# A nanobody against a glyoxalase-like protein

A glutamate in the middle of a glutamate-rich helix was the most distinctive residue of this site, on a glyoxalase-like domain-containing protein from Lachnospiraceae. Every structure and binding outcome described here was computed, not measured.

Target sequence: MYEYEEECLEVFLKKQAQILGRVEFTTKEEADAFLSDCMACVCENLEEVREYLEEAGMDAYGMSDTELLSQSELFALSGGRFLVVEG

Starting nanobody: QVQLVESGGGLVQAGGSLRLSCAASGSTISTNYNGWYRQAPGKQRELVATISPKGKLYYADSVKGRFTISRDNAKNTVYLQMNSLKPEDTAVYYCRHRERIGVYAEHYWGQGTQVTVSS

Predicted complex (target, then binder):
């Protein structure tokens, strides 16, 4: 049983180069372990993303919506949600 | 269960000051994200100020230099000191608290406290 939803693992495995610079992980077990170790967070909308990134010490309130959506830490999920991974 | 109780609102003349309080129970203010939002009649709710667990502060441009967010860990309470109040500050002010639960966050709102600034 994974800590993260199947969708989170699938999206991260597909797009991990976005934050890692290369493909390091190939299995859901590896992805789940990595995301758990990073304490990656699922946010329900962009406002939650801002709050999370500010809590982590980034200047998210200084970014426009467009700038925020382009951040390498963000992985889009269904339903307007985001997986946020700190690198 | 988490509860947030705002107080300190009221009617004040332009140029005056008010201090809002948000007392929390069921969750710890000092280790979580807290903020103040406001909603004027006919407008969307807007962010006013935040304080992060690490103490990083944010203020909306419209209130910078006039409002100060702070917290008192012993009282588990967040404050908003509002100085040099303007009629444009008239709104219901809401306390917001973010708490991490598993891989998600839970968010809590207070009931709101009315602030009315007359000219």
């Amino acid at each position: 049983m994974y800590e993260y939803e199947e969708e989170c693992l699938e999206v991260f495995l597909k797009k991990q180069a976005q934050i890692l610079g290369r493909v390091e992980f190939t299995t859901k077990e590896e992805a789940d372990a990595f995301l758990s170790d990073c304490m990656a967070c699922v946010c329900e909308n962009l406002e939650e993303v801002r709050e999370y990134l500010e809590e982590a010490g980034m200047d998210a309130y200084g970014m426009s919506d467009t700038e925020l959506l382009s951040q390498s830490e963000l992985f889009a999920l269904s339903g307007g949600r985001f997986l946020v991974v700190e690198g | 269960q988490v509860q947030l109780v705002e107080s300190g609102g009221g009617l004040v003349q332009a140029g005056g000051s008010l201090r809002l309080s948000c007392a929390a129970s069921g969750s710890t203010i000092s280790t979580n994200y807290n903020g103040w939002y406001r909603q004027a009649p006919g407008k969307q709710r807007e962010l006013v100020a935040t304080i992060s667990p690490k103490g990083k502060l944010y203020y909306a441009d419209s209130v910078k230099g006039r409002f100060t967010i702070s917290r008192d860990n012993a009282k588990n309470t967040v404050y908003l000191q509002m100085n040099s109040l303007k009629p444009e500050d008239t709104a219901v002010y809401y306390c917001r608290h973010r708490e991490r639960i598993g891989v998600y966050a839970e968010h809590y709102w207070g009931q709101g406290t009315q602030v009315t600034v007359s000219s």

That glutamate was the target's Glu51, and a short strand, Cys41 to Cys43, lay nearby. All changes were made to the nanobody, which is numbered sequentially rather than by an antibody scheme. The starting design, the first running best, could not be placed on the target with confidence.

## CDR2 and CDR3

Step 1. The Tyr58→His variant, altered in CDR2, probably bound about as strongly as the start. Neither had a reliable pose, so there were no contacts to compare, and the change was set aside.

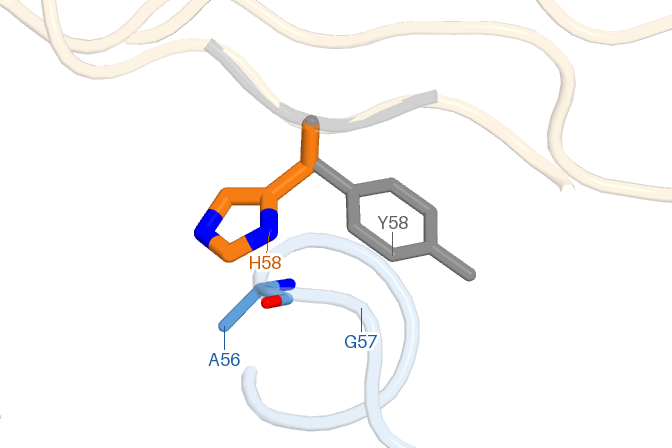
Tyr58→His near target Ala56 and Gly57, with the old binder laid onto the new pose, the old side chain gray, the new one orange and target residues blue. Throughout, dashed lines are the polar contacts of just the one model drawn; the text counts only contacts that most of the models share.

Step 2. With Ile101→Val + Ala105→Tyr in CDR3, the target was predicted to be engaged better than by the running best. A pose emerged in which Tyr105 lay against target Cys41 and Tyr52, while Val101 made no consistent contact. An aromatic ring offers more packing surface than a methyl group, a plausible explanation, but neither change was tested alone. Both were carried forward.

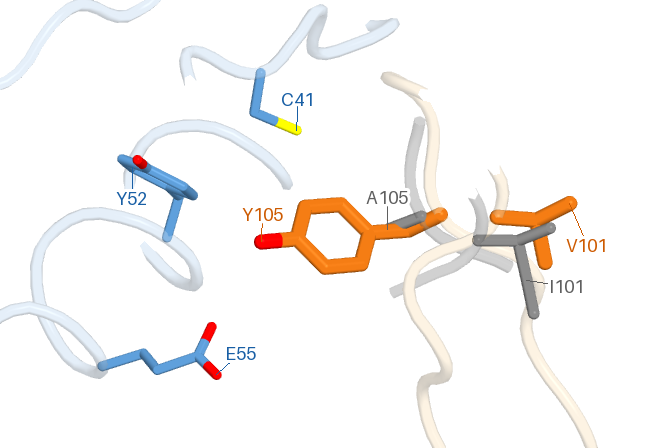
Ile101→Val + Ala105→Tyr, with target Cys41, Tyr52 and Glu55.

Step 3. The verdict on Tyr58→His in this new background was probably a better binder. Both the old and the new ring rested against target Tyr61, so the contacts did not explain the gain. His58 was kept, a reminder that a change can be judged differently once a pose exists.

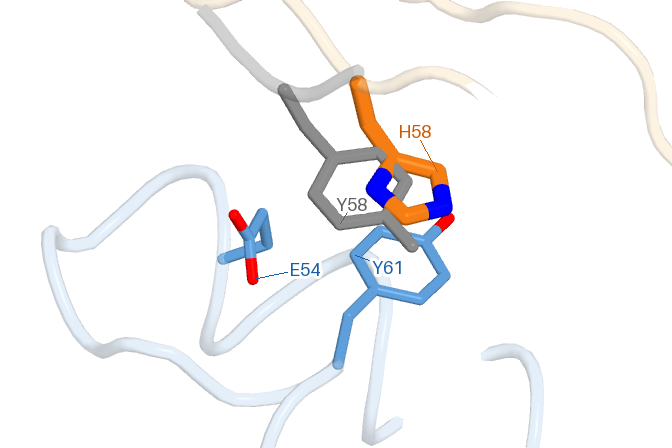
Tyr58→His, with target Glu54 and Tyr61.

## The acidic helix and its neighbors

Step 4. Here Arg98→Glu + Gly102→Val was examined in CDR3, and predicted binding fell sharply. Arg98 had packed against target Glu51 and formed salt bridges with Glu51 and Glu55, whereas Gly102 had no stable partner. The variant lost its reliable pose. A carboxylate facing those glutamates would be repelled, though valine might also have restricted the loop.

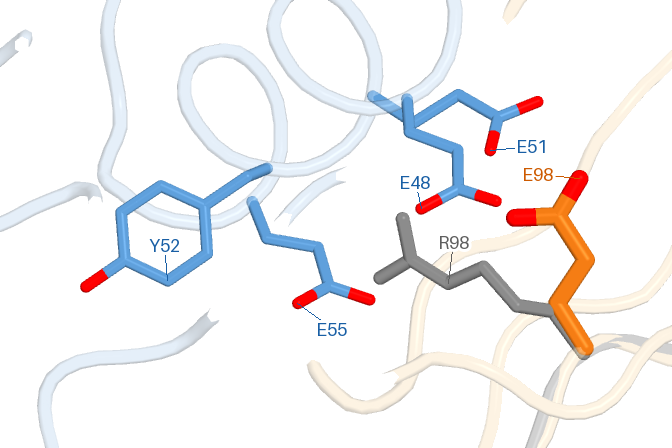
Arg98→Glu, with the variant laid onto the earlier pose beside target Glu48, Glu51, Tyr52 and Glu55.

Step 5. The Val103→Ile variant probably bound about as strongly as the running best. This CDR3 residue kept its packing on target Glu3 and Tyr4 and its backbone-to-backbone hydrogen bond with target Val42. The extra carbon added packing against Val42 without evident benefit, so valine stayed.

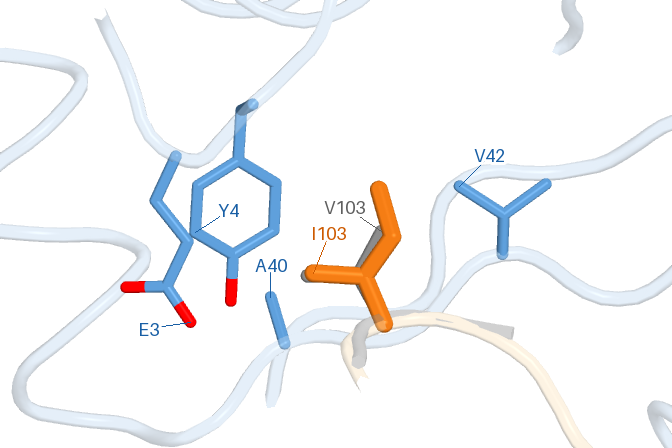
Val103→Ile, with target Glu3, Tyr4, Ala40 and Val42.

Step 6. With Ser52→Asn in CDR2, the modelled engagement was worse than that of the running best. Serine had only grazed target Glu55, and asparagine found no lasting contact. Elsewhere, the binder's Arg100 moved its packing from target Cys41 to Met39, and Val103 gained packing on target Val42. These small shifts gave no clear reason for the loss.

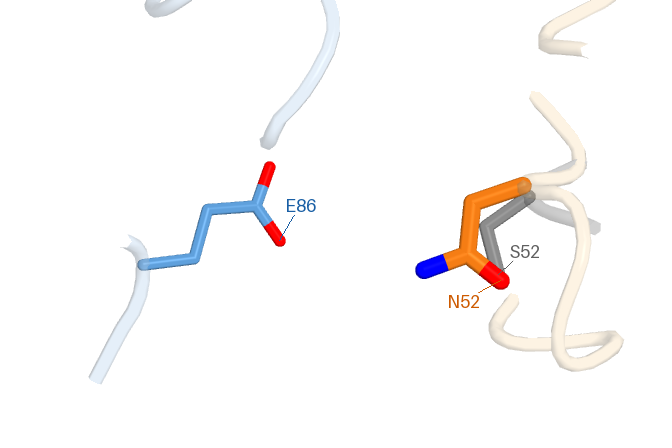
Ser52→Asn near target Glu86, with the old binder laid onto the new pose.

Step 7. Tyr33→Leu, in CDR1, gave what was probably a far better binder. Tyrosine had leaned on target Glu55, while leucine lay against Glu51. The binder's framework Tyr37 gained a hydrogen bond to target Glu47, Arg100 gained packing on target Met39, and Tyr105 exchanged target Tyr52 for Glu48. Tyr104 gave up target Glu44 and Arg81. The smaller side chain may have let the nanobody settle more favorably along the helix, and Leu33 joined the running best.

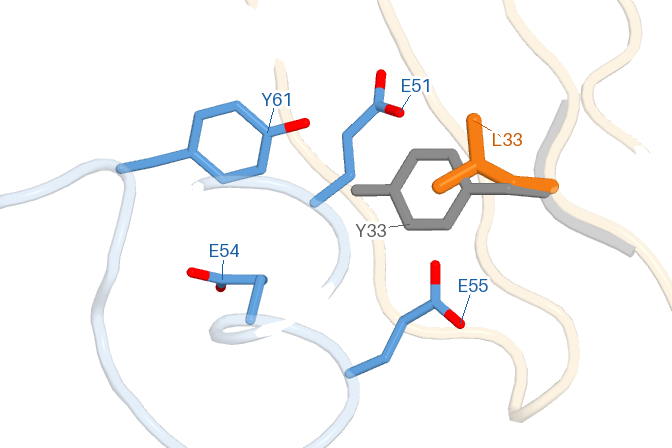
Tyr33→Leu, with target Glu51, Glu54, Glu55 and Tyr61.

Step 8. Next, Arg96→Tyr + His107→Asn was examined in CDR3, and it greatly diminished predicted binding. Arg96 had formed a salt bridge with target Glu51, which tyrosine replaced with packing and a hydrogen bond. Asn107 kept histidine's hydrogen bond to target Glu48 but not its packing. Losing a positive charge on so acidic a surface was a likely cost, although the changes were not separated.

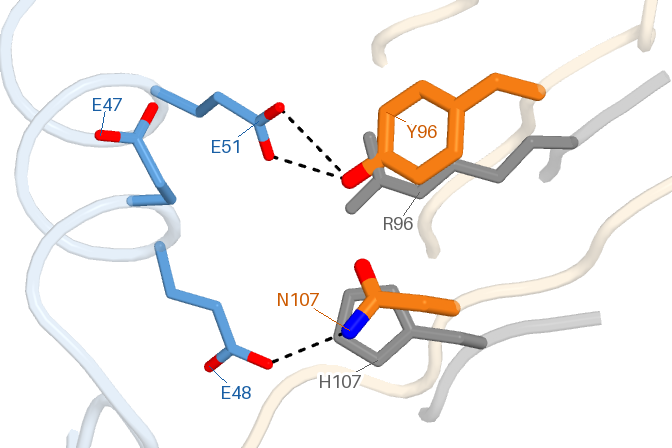
Arg96→Tyr + His107→Asn, with target Glu47, Glu48 and Glu51.

Step 9. The Arg98→His variant probably bound far less strongly. Histidine touched target Glu51, but the salt bridges to Glu51 and Glu55 were gone, and new contacts from Leu33 to the target helix did not compensate. Histidine is shorter and mostly neutral, so this single change suggested that the position needed arginine's reach and charge.

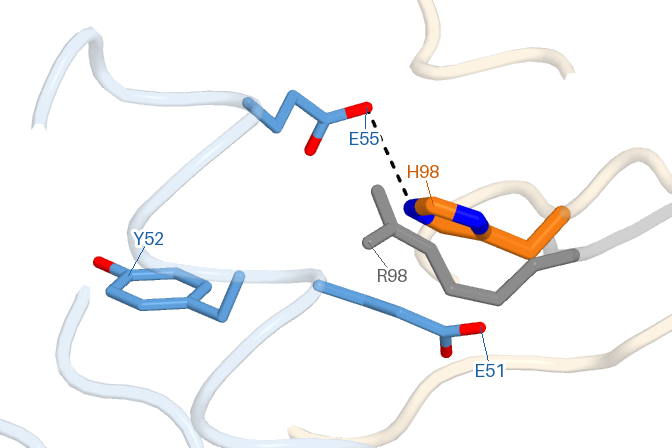
Arg98→His, with target Glu51, Tyr52 and Glu55.

## The strand and adjoining loops

Step 10. With Arg98→Val + Arg100→Asp in place, the target was predicted to be engaged far worse. Arg98 had paired with the helix glutamates, while Arg100, also in CDR3, had packed on target Met39 and hydrogen-bonded to the backbone of Met39 and Ala40. No dependable pose remained. Removing both positive charges and adding a negative one presumably suited this acidic target poorly.

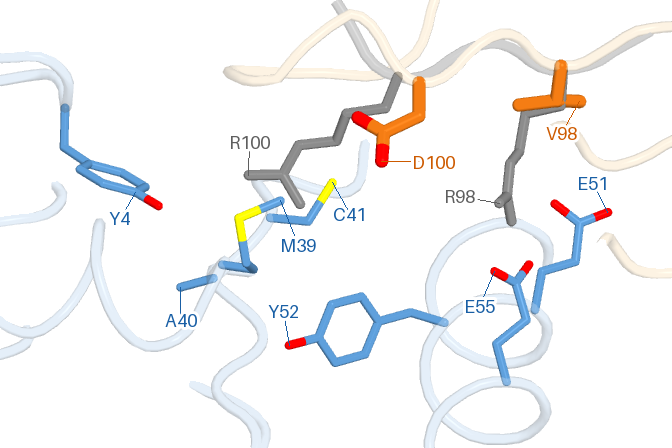
Arg98→Val + Arg100→Asp, with the variant laid onto the earlier pose beside target Met39, Ala40, Glu51 and Glu55.

Step 11. The verdict on Tyr105→Pro was probably a far worse binder. Tyrosine had covered target Cys41 and Glu48, whereas proline met Cys41 and Tyr52 in a shifted pose. The binder's Leu33 left target Glu51, Tyr37 moved from target Glu47 to Glu55, and Lys56 lost its packing on target Glu54. Proline is compact and constrains the backbone, and either property could have displaced the nanobody.

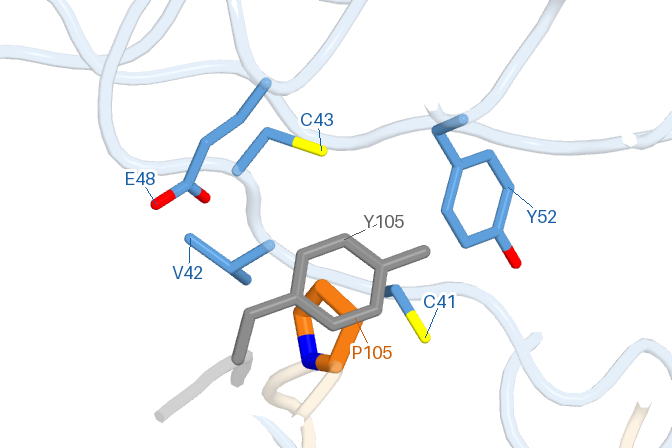
Tyr105→Pro, with target Cys41, Val42, Cys43, Glu48 and Tyr52.

Step 12. Here Arg100→Leu was examined alone, and computed binding was much reduced. Leucine merely brushed target Cys41 in place of arginine's contacts with Met39 and Ala40, and the binder's Tyr37 lost its bond to target Glu47. A hydrocarbon side chain cannot donate hydrogen bonds to backbone carbonyls, which likely mattered here.

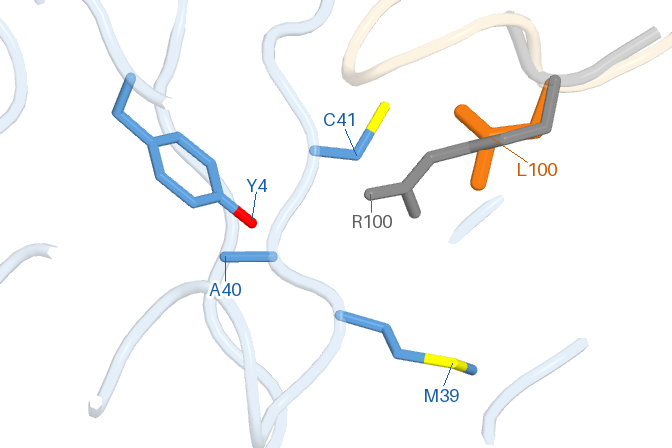
Arg100→Leu, with target Tyr4, Met39, Ala40 and Cys41.

Step 13. The Lys56→Arg + Arg100→Thr variant probably bound far less strongly. Lys56, in CDR2, had held target Glu54 through a salt bridge, packing and a hydrogen bond to its backbone. Neither new residue kept a steady contact, and the pose moved. Preserving the charge at 56 had not preserved its contacts, but the loss of Arg100 could have accounted for the outcome by itself.

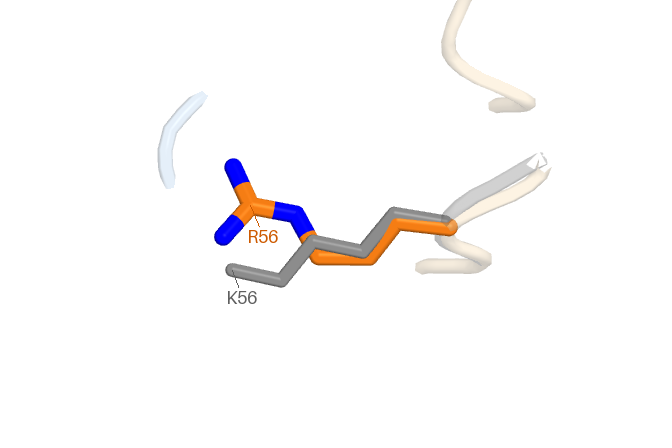
Lys56→Arg, with the old binder laid onto the new pose and no target residue near enough to draw.

Step 14. With Arg100→Ser in place, the modelled engagement was far worse than that of the running best. Serine made no lasting contact where arginine had reached target Met39 and Ala40. Taken with leucine and threonine, this suggested that neither hydrophobic bulk nor a short hydroxyl could replace a long, charged hydrogen-bond donor.

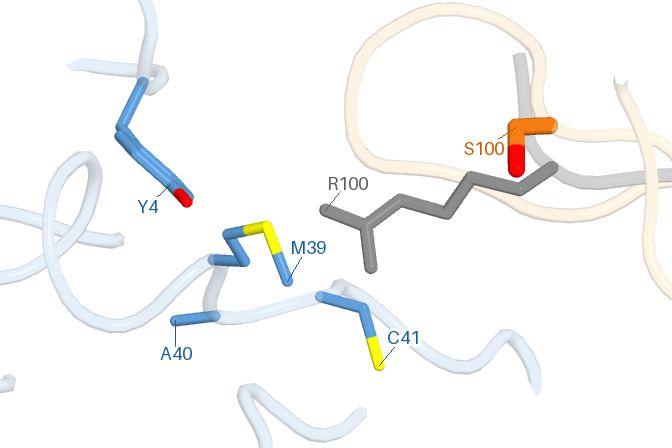
Arg100→Ser, with target Tyr4, Met39, Ala40 and Cys41.

Step 15. Val103→Ile + Tyr105→Pro gave what was probably a much weaker binder. Isoleucine kept valine's contacts and added packing on target Glu5 and Val42, while proline retained target Cys41 but lost Glu48. The pose shifted much as in step 11. Proline was the likelier cause, since it had been very costly alone and isoleucine had been neutral in an earlier background.

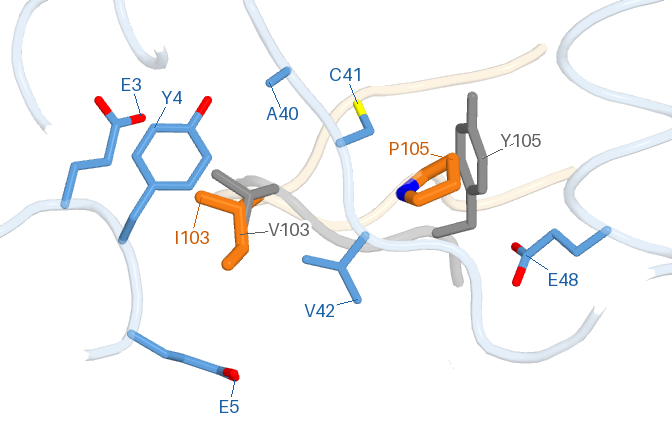
Val103→Ile + Tyr105→Pro, with target Glu3, Tyr4, Glu5, Cys41, Val42 and Glu48.

Step 16. Here Val103→Asp was examined, and it strongly diminished predicted binding. The backbone bond to target Val42 and the packing on Tyr4 survived, but a carboxylate now sat close to target Glu3, where valine had packed. Repulsion was a likely contributor. The binder also lost the packing of Leu33 on target Glu51 and of Arg100 on target Met39.

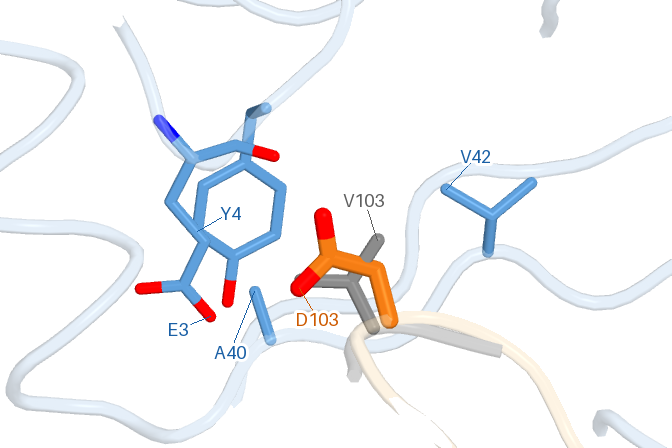
Val103→Asp, with target Glu3, Tyr4, Ala40 and Val42.

## Around the target's Tyr61

Step 17. The His58→Arg + Val103→Asn variant probably bound far less strongly. Arg58 kept histidine's packing on target Tyr61 and gained a salt bridge to target Glu47, but approached the like charge of target Arg50, while the binder's Tyr37 lost Glu47. Asn103 traded valine's packing on target Glu3 for a hydrogen bond to its backbone. Either change could have been responsible, and the new polar contacts evidently did not offset the cost.

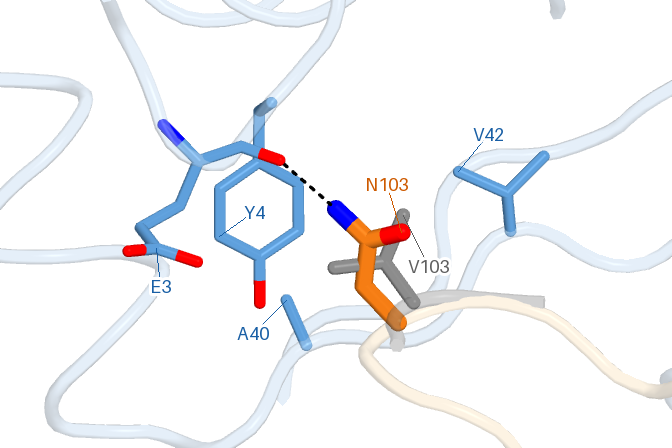
Val103→Asn, with target Glu3, Tyr4, Ala40 and Val42.

Step 18. With Thr50→Val in CDR2, the target was predicted to be engaged better than by the running best. Both residues only skimmed target Tyr61, and the binder's Tyr104 gained packing on target Glu5. Replacing a hydroxyl with a methyl may have suited the aromatic neighbor, though so light a contact explained little. Val50 was kept.

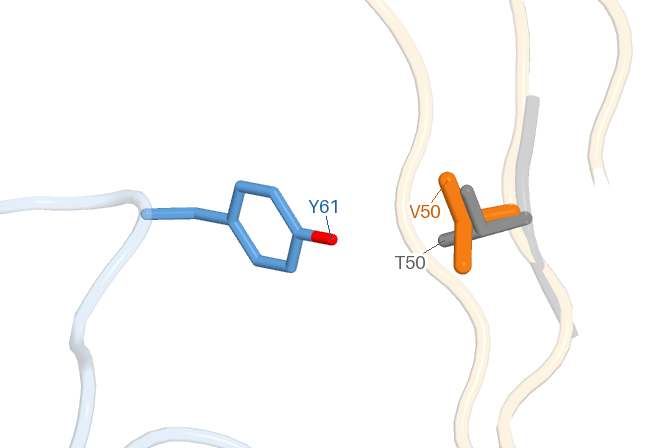
Thr50→Val, with target Tyr61.

## What the target wants

The overall best design carried Tyr33→Leu + Thr50→Val + Tyr58→His + Ile101→Val + Ala105→Tyr. It had a confident modelled interface and was predicted to bind far better than the start.

Final nanobody: QVQLVESGGGLVQAGGSLRLSCAASGSTISTNLNGWYRQAPGKQRELVAVISPKGKLHYADSVKGRFTISRDNAKNTVYLQMNSLKPEDTAVYYCRHRERVGVYYEHYWGQGTQVTVSS

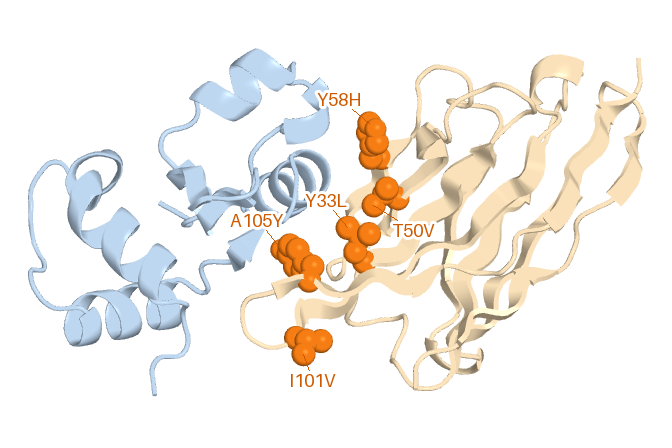
The whole final complex, with the target pale blue, the binder pale orange and side chains that differ from the start as orange spheres.

Along the acidic helix, the predictions favored long, positive side chains: Arg98 against target Glu51 and Glu55, Arg96 against target Glu47 and Glu51, and Lys56 against target Glu54. Only Arg98 of these was tested alone. Around them, the binder's Leu33 packed on target Glu51, Tyr37 bonded to target Glu47, and His107 met target Glu48.

At the strand, they favored Arg100 reaching the backbone of target Met39 and Ala40, a branched hydrophobic residue at 103 with its backbone paired to target Val42, and Tyr105 across target Cys41 and Glu48. Beside target Tyr61, they preferred histidine at 58 and valine at 50.

The predictions argued against shortening or neutralizing the interface arginines, placing acidic side chains near the target's glutamates, putting proline at 105 or asparagine at 52, and restoring the bulky tyrosine at 33.